The target was an integrase catalytic domain-containing protein from the myrtle rust fungus, Austropuccinia psidii MF-1, and the sequence may represent just one domain. The binder was a 118-residue nanobody.

Target sequence: MIKIQEPSRPWEIVHMDWVTGLPPGVDRSYNSFLVVVDRFSKTPIFLPCHKDDTAMDTALLIWNRLVSWTGIFTNIISDRDPKFTSALWTNIN

Starting nanobody: QVQLQESGGGLVQAGGSLRLSCAASGTIDSIIASGWYRQAPGKEREFVATILDNGSTLYADSVKGRFTISRDNAKNTVYLQMNSLKPEDTAVYYCAVDILQGGIFRYWGQGTQVTVSS

This is the structural model for those sequences.
Amino acid sequence: MIKIQEPSRPWEIVHMDWVTGLPPGVDRSYNSFLVVVDRFSKTPIFLPCHKDDTAMDTALLIWNRLVSWTGIFTNIISDRDPKFTSALWTNIN
Amino acid sequence: QVQLQESGGGLVQAGGSLRLSCAASGTIDSIIASGWYRQAPGKEREFVATILDNGSTLYADSVKGRFTISRDNAKNTVYLQMNSLKPEDTAVYYCAVDILQGGIFRYWGQGTQVTVSS
């Protein structure tokens, strides 16, 4: 288990998790949500996305929708495959 | 534009229950998430619960198993059922909706006071 340092500022350390699915009969341009939680304030942001998005697609989403106003994170915590998380980190930076 | 009207707050003894309501009107077709946040005196606002437009629910750890968020699409209303209330739950509760309209924007209701006495 890796011990994560507590953040000193909002949007320094974030948790990311994905929620997939659409309500029956709903026609949307998205089929999943990326849930980003600020570890400092516990505030969530919900980003519509696609379940098949690559690490590059996800990085662009994060840059366009989140980093543009939050600034760059120092750490991302996710339960997803470590290779995807590492690729995501590289593409954001 | 969206307008939010909260109701259901009040004074309740510890162990009691309250149900909060948040009715949305206006340009509601763009709402992708609806939720509740709370702010106690002298503290920062904190997340409580949300329901996504795909029906998925998310809860803060401090309220899991005690609070339930639900939605009535016919009434464009989101509910927060609060059970087993504790004095620590005392706060102003704010309804919030996230709207996808070029960007993602969070809009807030006026808040409703919940006071839990010991």

The site lay across target strands bearing F33, V35 and K42 to P48, together with the loop from L22 to Y30 and the helical residue R65. Numbering runs sequentially along each chain rather than by an antibody scheme, and every substitution was made on the nanobody. All the structures and outcomes here were computed, not measured.

## Mutant 1

For binding to the target, L to I at position 58 with Q to R at position 101 was predicted to be neutral. In CDR2, isoleucine lay against target V35 and F46 just as leucine had, and neither side chain at 101, in CDR3, made lasting contact. The starting design remained the running best.

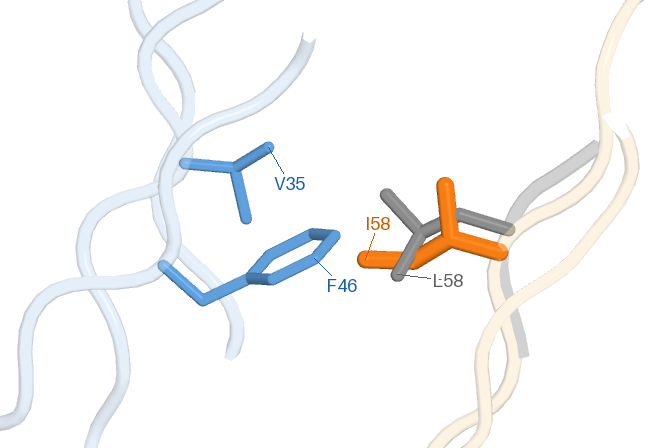
L to I at position 58 beside target V35 and F46, with the old side chain gray, the new one orange and target residues blue. Throughout, dashed lines are the polar contacts of just the one model drawn; the discussion ignores those that don't recur across predictions.

## Mutant 2

Introduced together, T to I at position 50, S to K at position 56 and L to F at position 100 were a large setback for predicted binding. Binder T50 had rested on target F46, while the other two only grazed the target. The added bulk may have been hard to accommodate, but no reliable pose emerged to show it.

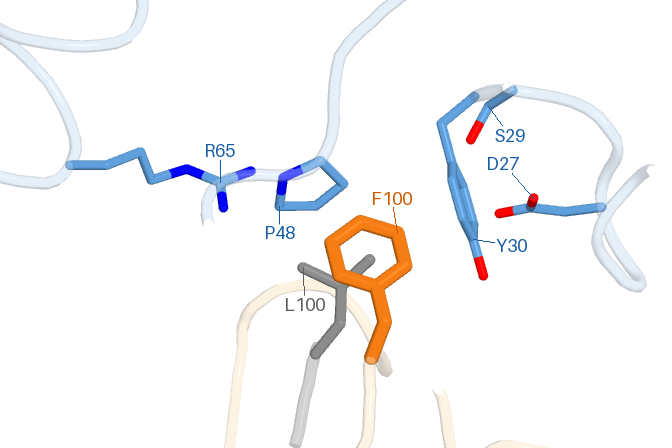
L to F at position 100, with target D27, Y30, P48 and R65.

## Mutant 3

With D to L at position 53, N to V at position 54 and G to V at position 103, the model had the binder holding less tightly, in an uncertain pose. Binder D53 had formed a salt bridge with target R28, and N54 a hydrogen bond to the backbone of target G21; G103 had only brushed the target. Hydrophobic side chains may suit this polar CDR2 tip poorly.

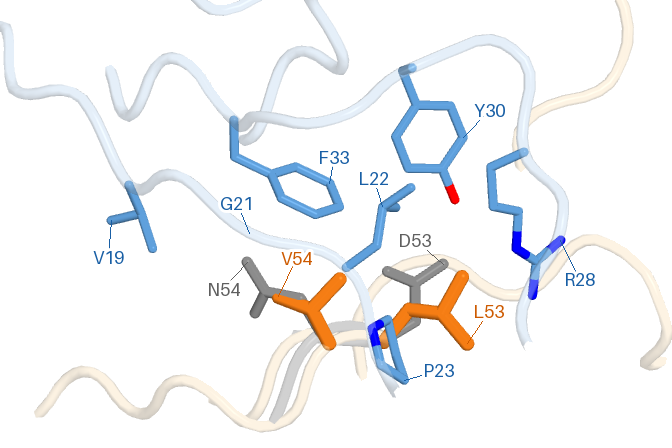
D to L at position 53 and N to V at position 54, laid onto the earlier pose near target G21, R28, Y30 and F33.

## Mutant 4

I to G at position 32 and D to E at position 98 sent predicted binding far below the running best. In CDR1, I32 had covered target F33 and P48, whereas D98 in CDR3 hardly reached F46. Glycine has no side chain to bury, a plausible cost, though the mutant could not be placed confidently.

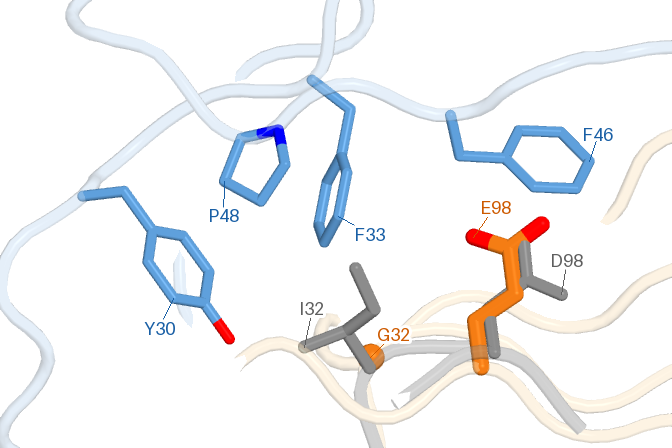
I to G at position 32 and D to E at position 98, laid onto the earlier pose near target F33, F46 and P48.

## Mutant 5

D to Q at position 29 with T to L at position 50 was computed to be strongly detrimental, and gave no dependable pose. Binder D29 had only skimmed target R28. Enlarging T50, which sat on target F46, had now featured in two setbacks, suggesting limited room there, although it was never changed alone.

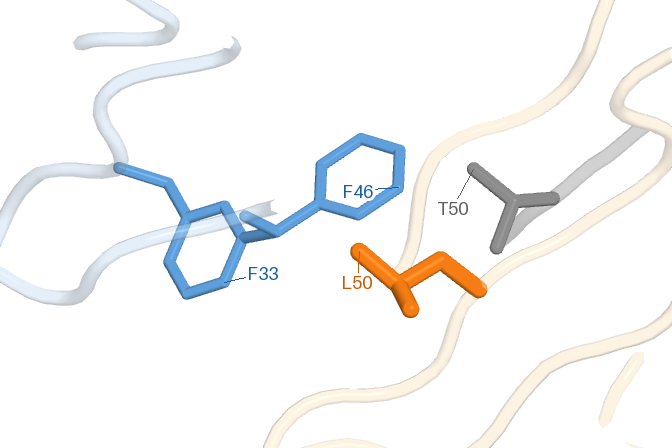
T to L at position 50, with target F33 and F46.

## Mutant 6

Introduced alone, R to V at position 106 was a large predicted setback, leaving the pose unresolved. This CDR3 arginine had hydrogen-bonded to the backbone of target P44. Valine is short, branched and uncharged, so the position may need length or positive charge.

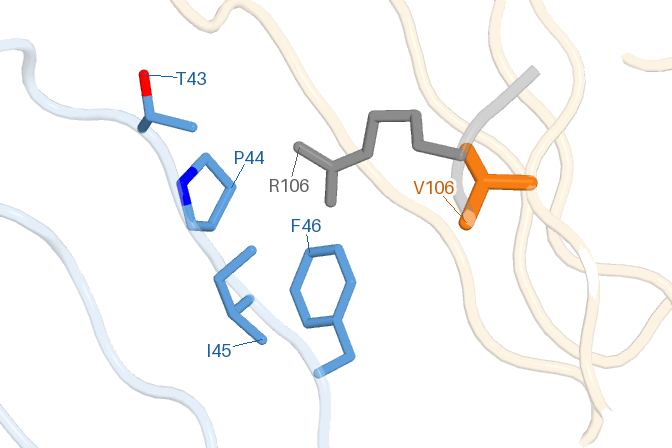
R to V at position 106, laid onto the earlier pose near target T43 to F46.

## Mutant 7

With D to G at position 29, I to S at position 32 and D to F at position 53, the binder was predicted to hold far less tightly. No trustworthy pose emerged, and the running best was still the starting design. As in earlier setbacks, the mutant gave up the isoleucine over target F33 and put a large hydrophobe at 53; either could have contributed.

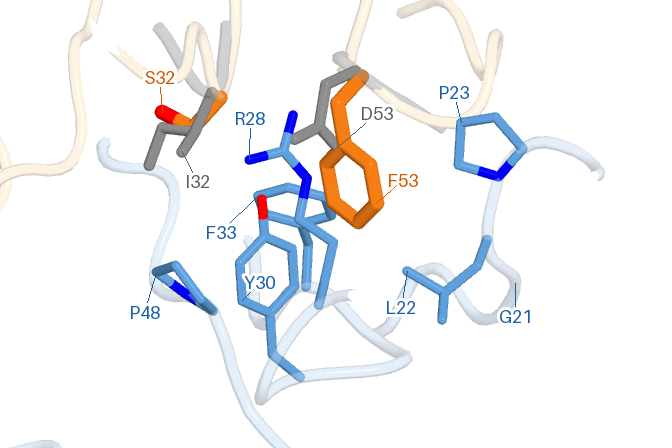
I to S at position 32 and D to F at position 53, laid onto the earlier pose near target R28, Y30, F33 and P48.

## Mutant 8

S to R at position 30, D to S at position 53 and R to K at position 106 took predicted binding up, making this the running best. The pose shifted. Where serine had made no steady contact, CDR1's R30 hydrogen-bonded to the backbone of target P23 and lay along P24 and G25. Binder I32 gained target F46, and framework F47 gained target K42 and T43.

Meanwhile, position 53 lost its salt bridge and 106 its hydrogen bond, so neither was indispensable. The new hold on the loop may have compensated, but the three substitutions shared the credit.

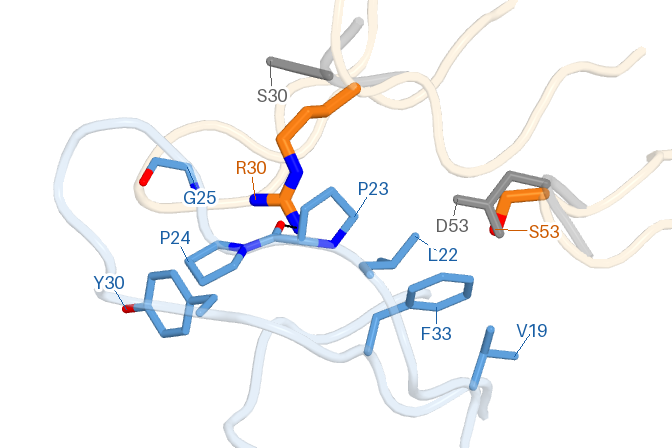
S to R at position 30 and D to S at position 53, with the old binder laid onto the new pose near target L22 to G25 and F33.

## Mutant 9

For binding to the target, L to V at position 58 with G to D at position 102 was predicted to be very detrimental. Binder L58 had leaned on target P44, and G102 had grazed D27 and Y30. Valine might fall short, or aspartate might be repelled by target D27, but the pose was too uncertain to tell.

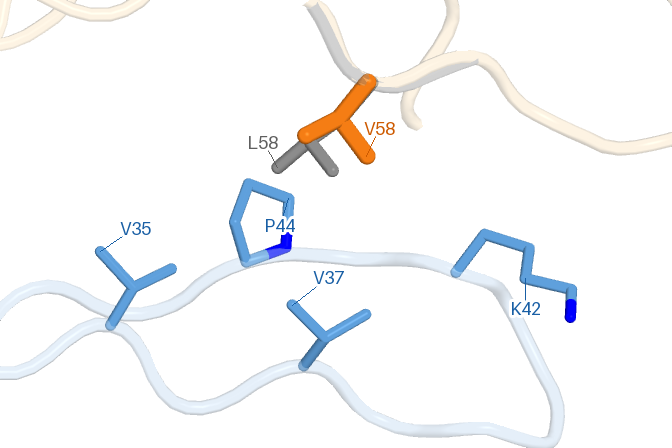
L to V at position 58, laid onto the earlier pose near target V35, V37, K42 and P44.

## Mutant 10

In CDR3, G to P at position 102 and I to V at position 104 were a setback for modelled binding. The pose shifted: both backbones now hydrogen-bonded to target R65, and V104 kept target L47 but left F46 and P48. Binder R30 lost its hold on target P23 to G25, which may have outweighed the new bonds.

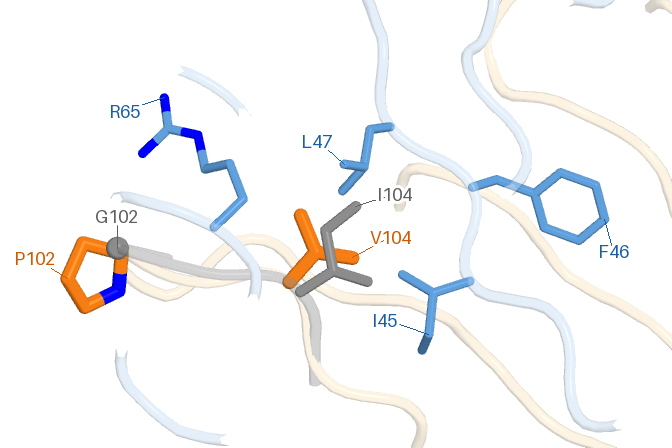
G to P at position 102 and I to V at position 104, with the old binder laid onto the new pose near target I45 to L47 and R65.

## Mutant 11

With R to I at position 30 and L to H at position 52, the binder appeared far weaker in the prediction. Isoleucine still touched target P23 and G25 but could not supply arginine's hydrogen bond. Histidine added target V35 to the existing F46 contact, yet put a polar ring on a greasy surface. Either mismatch could have mattered.

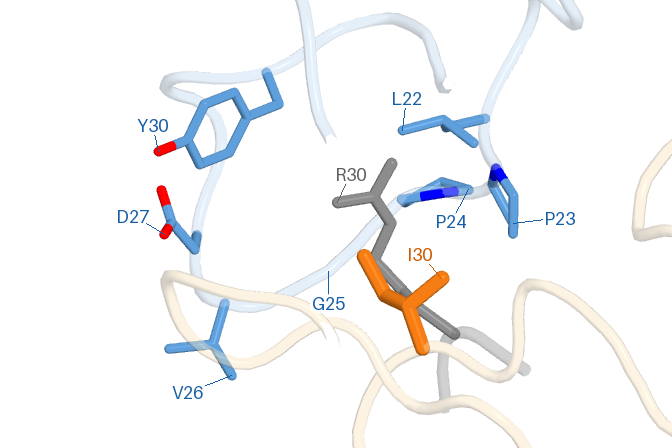
R to I at position 30, against the target loop from L22 to D27.

## Mutant 12

A to N at position 33, L to Y at position 52 and S to N at position 53 brought predicted binding far down, with no reliable pose. Binder A33 and L52 had both rested on target F46, with S53 at the fringe. Larger, more polar replacements may have crowded that aromatic ring.

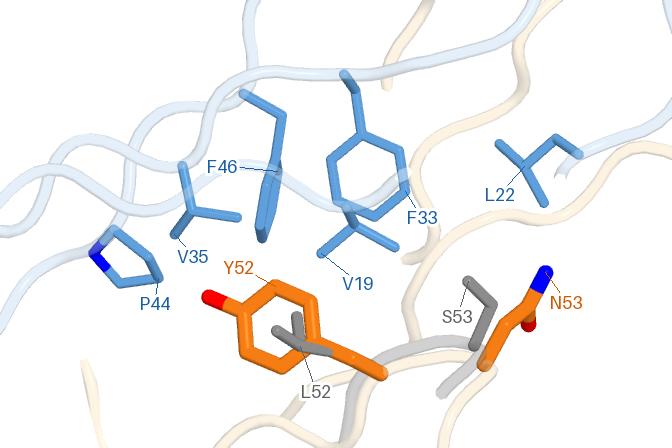
L to Y at position 52 and S to N at position 53, laid onto the earlier pose near target V19, F33, V35 and F46.

## Mutant 13

R to K at position 30, D to N at position 98 and G to I at position 102 were detrimental to computed binding. Lysine touched only target V26, losing the bond to P23. Position 98 stayed on target F46, while I102 reached P48 and R65. Every replacement of binder G102 had come in a setback, hinting that CDR3 needed glycine's flexibility.

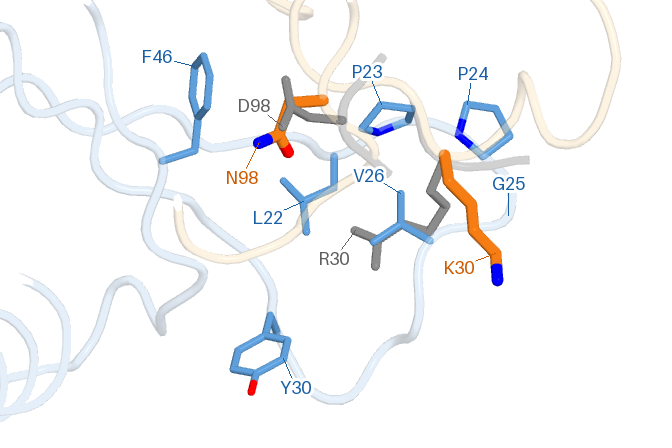
R to K at position 30 and D to N at position 98, with target P23 to V26 and F46.

## Mutant 14

Introduced alone, L to I at position 52 was a predicted improvement and became the running best. Leucine had touched only target F46; isoleucine reached F33, V35 and F46. Binder L58 also gained target V37, though contacts with P24 and K42 slipped elsewhere. Branching nearer the backbone apparently fitted this hydrophobic patch better.

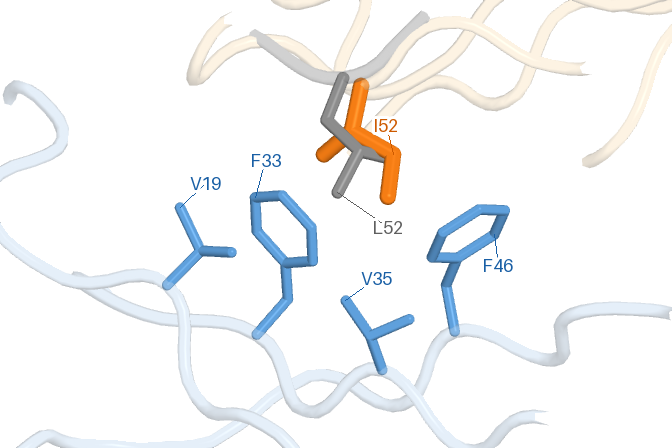
L to I at position 52, with target V19, F33, V35 and F46.

## Mutant 15

With R to K at position 30, L to H at position 58 and Y to R at position 59, the binder was expected to hold about as tightly, so the running best stood. This time lysine kept a hydrogen bond to the target loop's backbone, at G25. H58 loosened leucine's contact with target V37 and P44 at no evident net cost, and position 59 still only brushed K42.

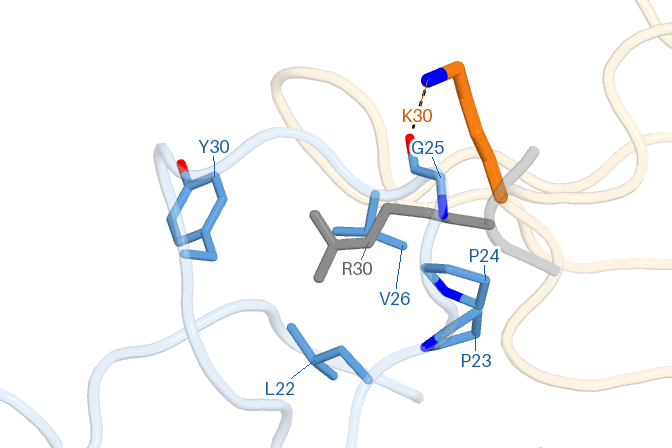
R to K at position 30, beside target L22 to V26 and Y30.

## Mutant 16

L to I at position 58 and Q to R at position 101 moved predicted binding up, giving a new running best. I58 kept target P44 and exchanged V37 for K42. R101 came just within reach of target D27, perhaps offering favorable charge, and binder D29 gained hydrogen bonds to the backbone of target V26 and D27. This same pair had been neutral in mutant 1, so its value evidently depended on the intervening changes.

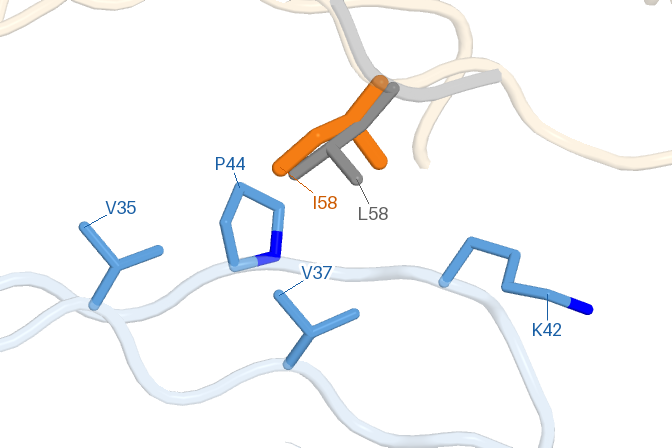
L to I at position 58, with target V35, V37, K42 and P44.

## Mutant 17

For binding to the target, L to I at position 100 was predicted to be detrimental. Leucine in CDR3 had lain against target D27 and Y30; isoleucine met L22 instead. Binder R30 gained a bond to target P24, but D29 lost its hold on G25 and V26. The change of shape seemed to unsettle the fit against the loop.

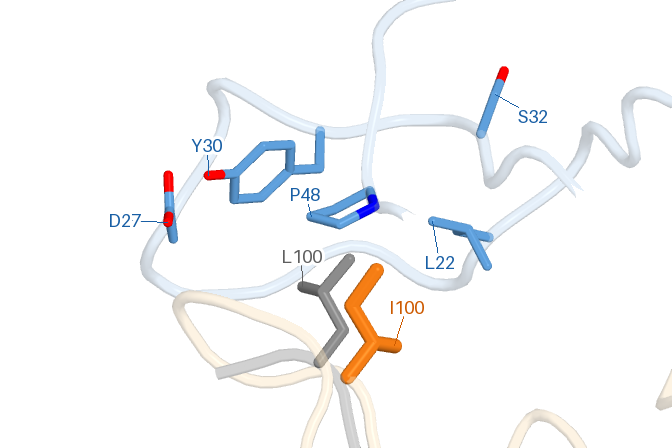
L to I at position 100, with target L22, D27 and Y30.

## What the predictions favored

The best design overall was mutant 16, predicted to bind far better than the start, with a confidently modelled interface. It carried R30, I52, S53, I58, R101 and K106 as its substitutions.

Final nanobody: QVQLQESGGGLVQAGGSLRLSCAASGTIDRIIASGWYRQAPGKEREFVATIISNGSTIYADSVKGRFTISRDNAKNTVYLQMNSLKPEDTAVYYCAVDILRGGIFKYWGQGTQVTVSS

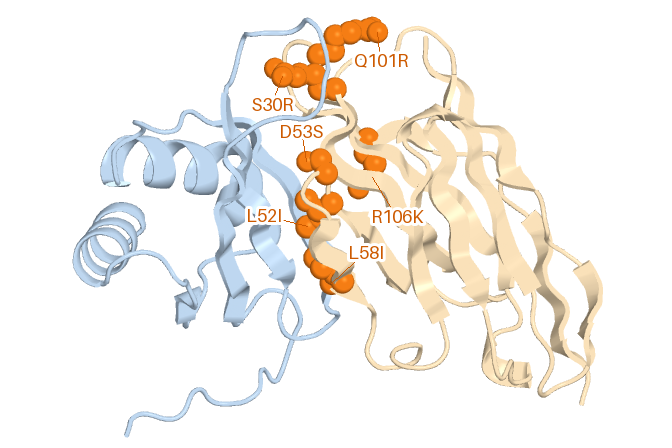
The whole final complex, with the target pale blue, the binder pale orange and side chains differing from the start as orange spheres.

The predictions favored a hydrophobic core over target F33, V35 and F46, supplied by binder I32, A33, I52 and I104, with binder F47 and I58 covering target K42 and P44, and binder D61 forming a salt bridge to K42. On the target loop, they favored hydrogen bonds to the backbone from binder D29 and a long, basic residue at 30, with leucine at 100 against target D27 and Y30.

Single substitutions gave the clearest advice: isoleucine over leucine at 52, leucine over isoleucine at 100, and no valine at 106, where a long, basic side chain served. More tentatively, since these came in combinations, the predictions favored avoiding small residues at 32, bulk at 50, polar rings at 52, large hydrophobes at 53 and any replacement of the glycine at 102.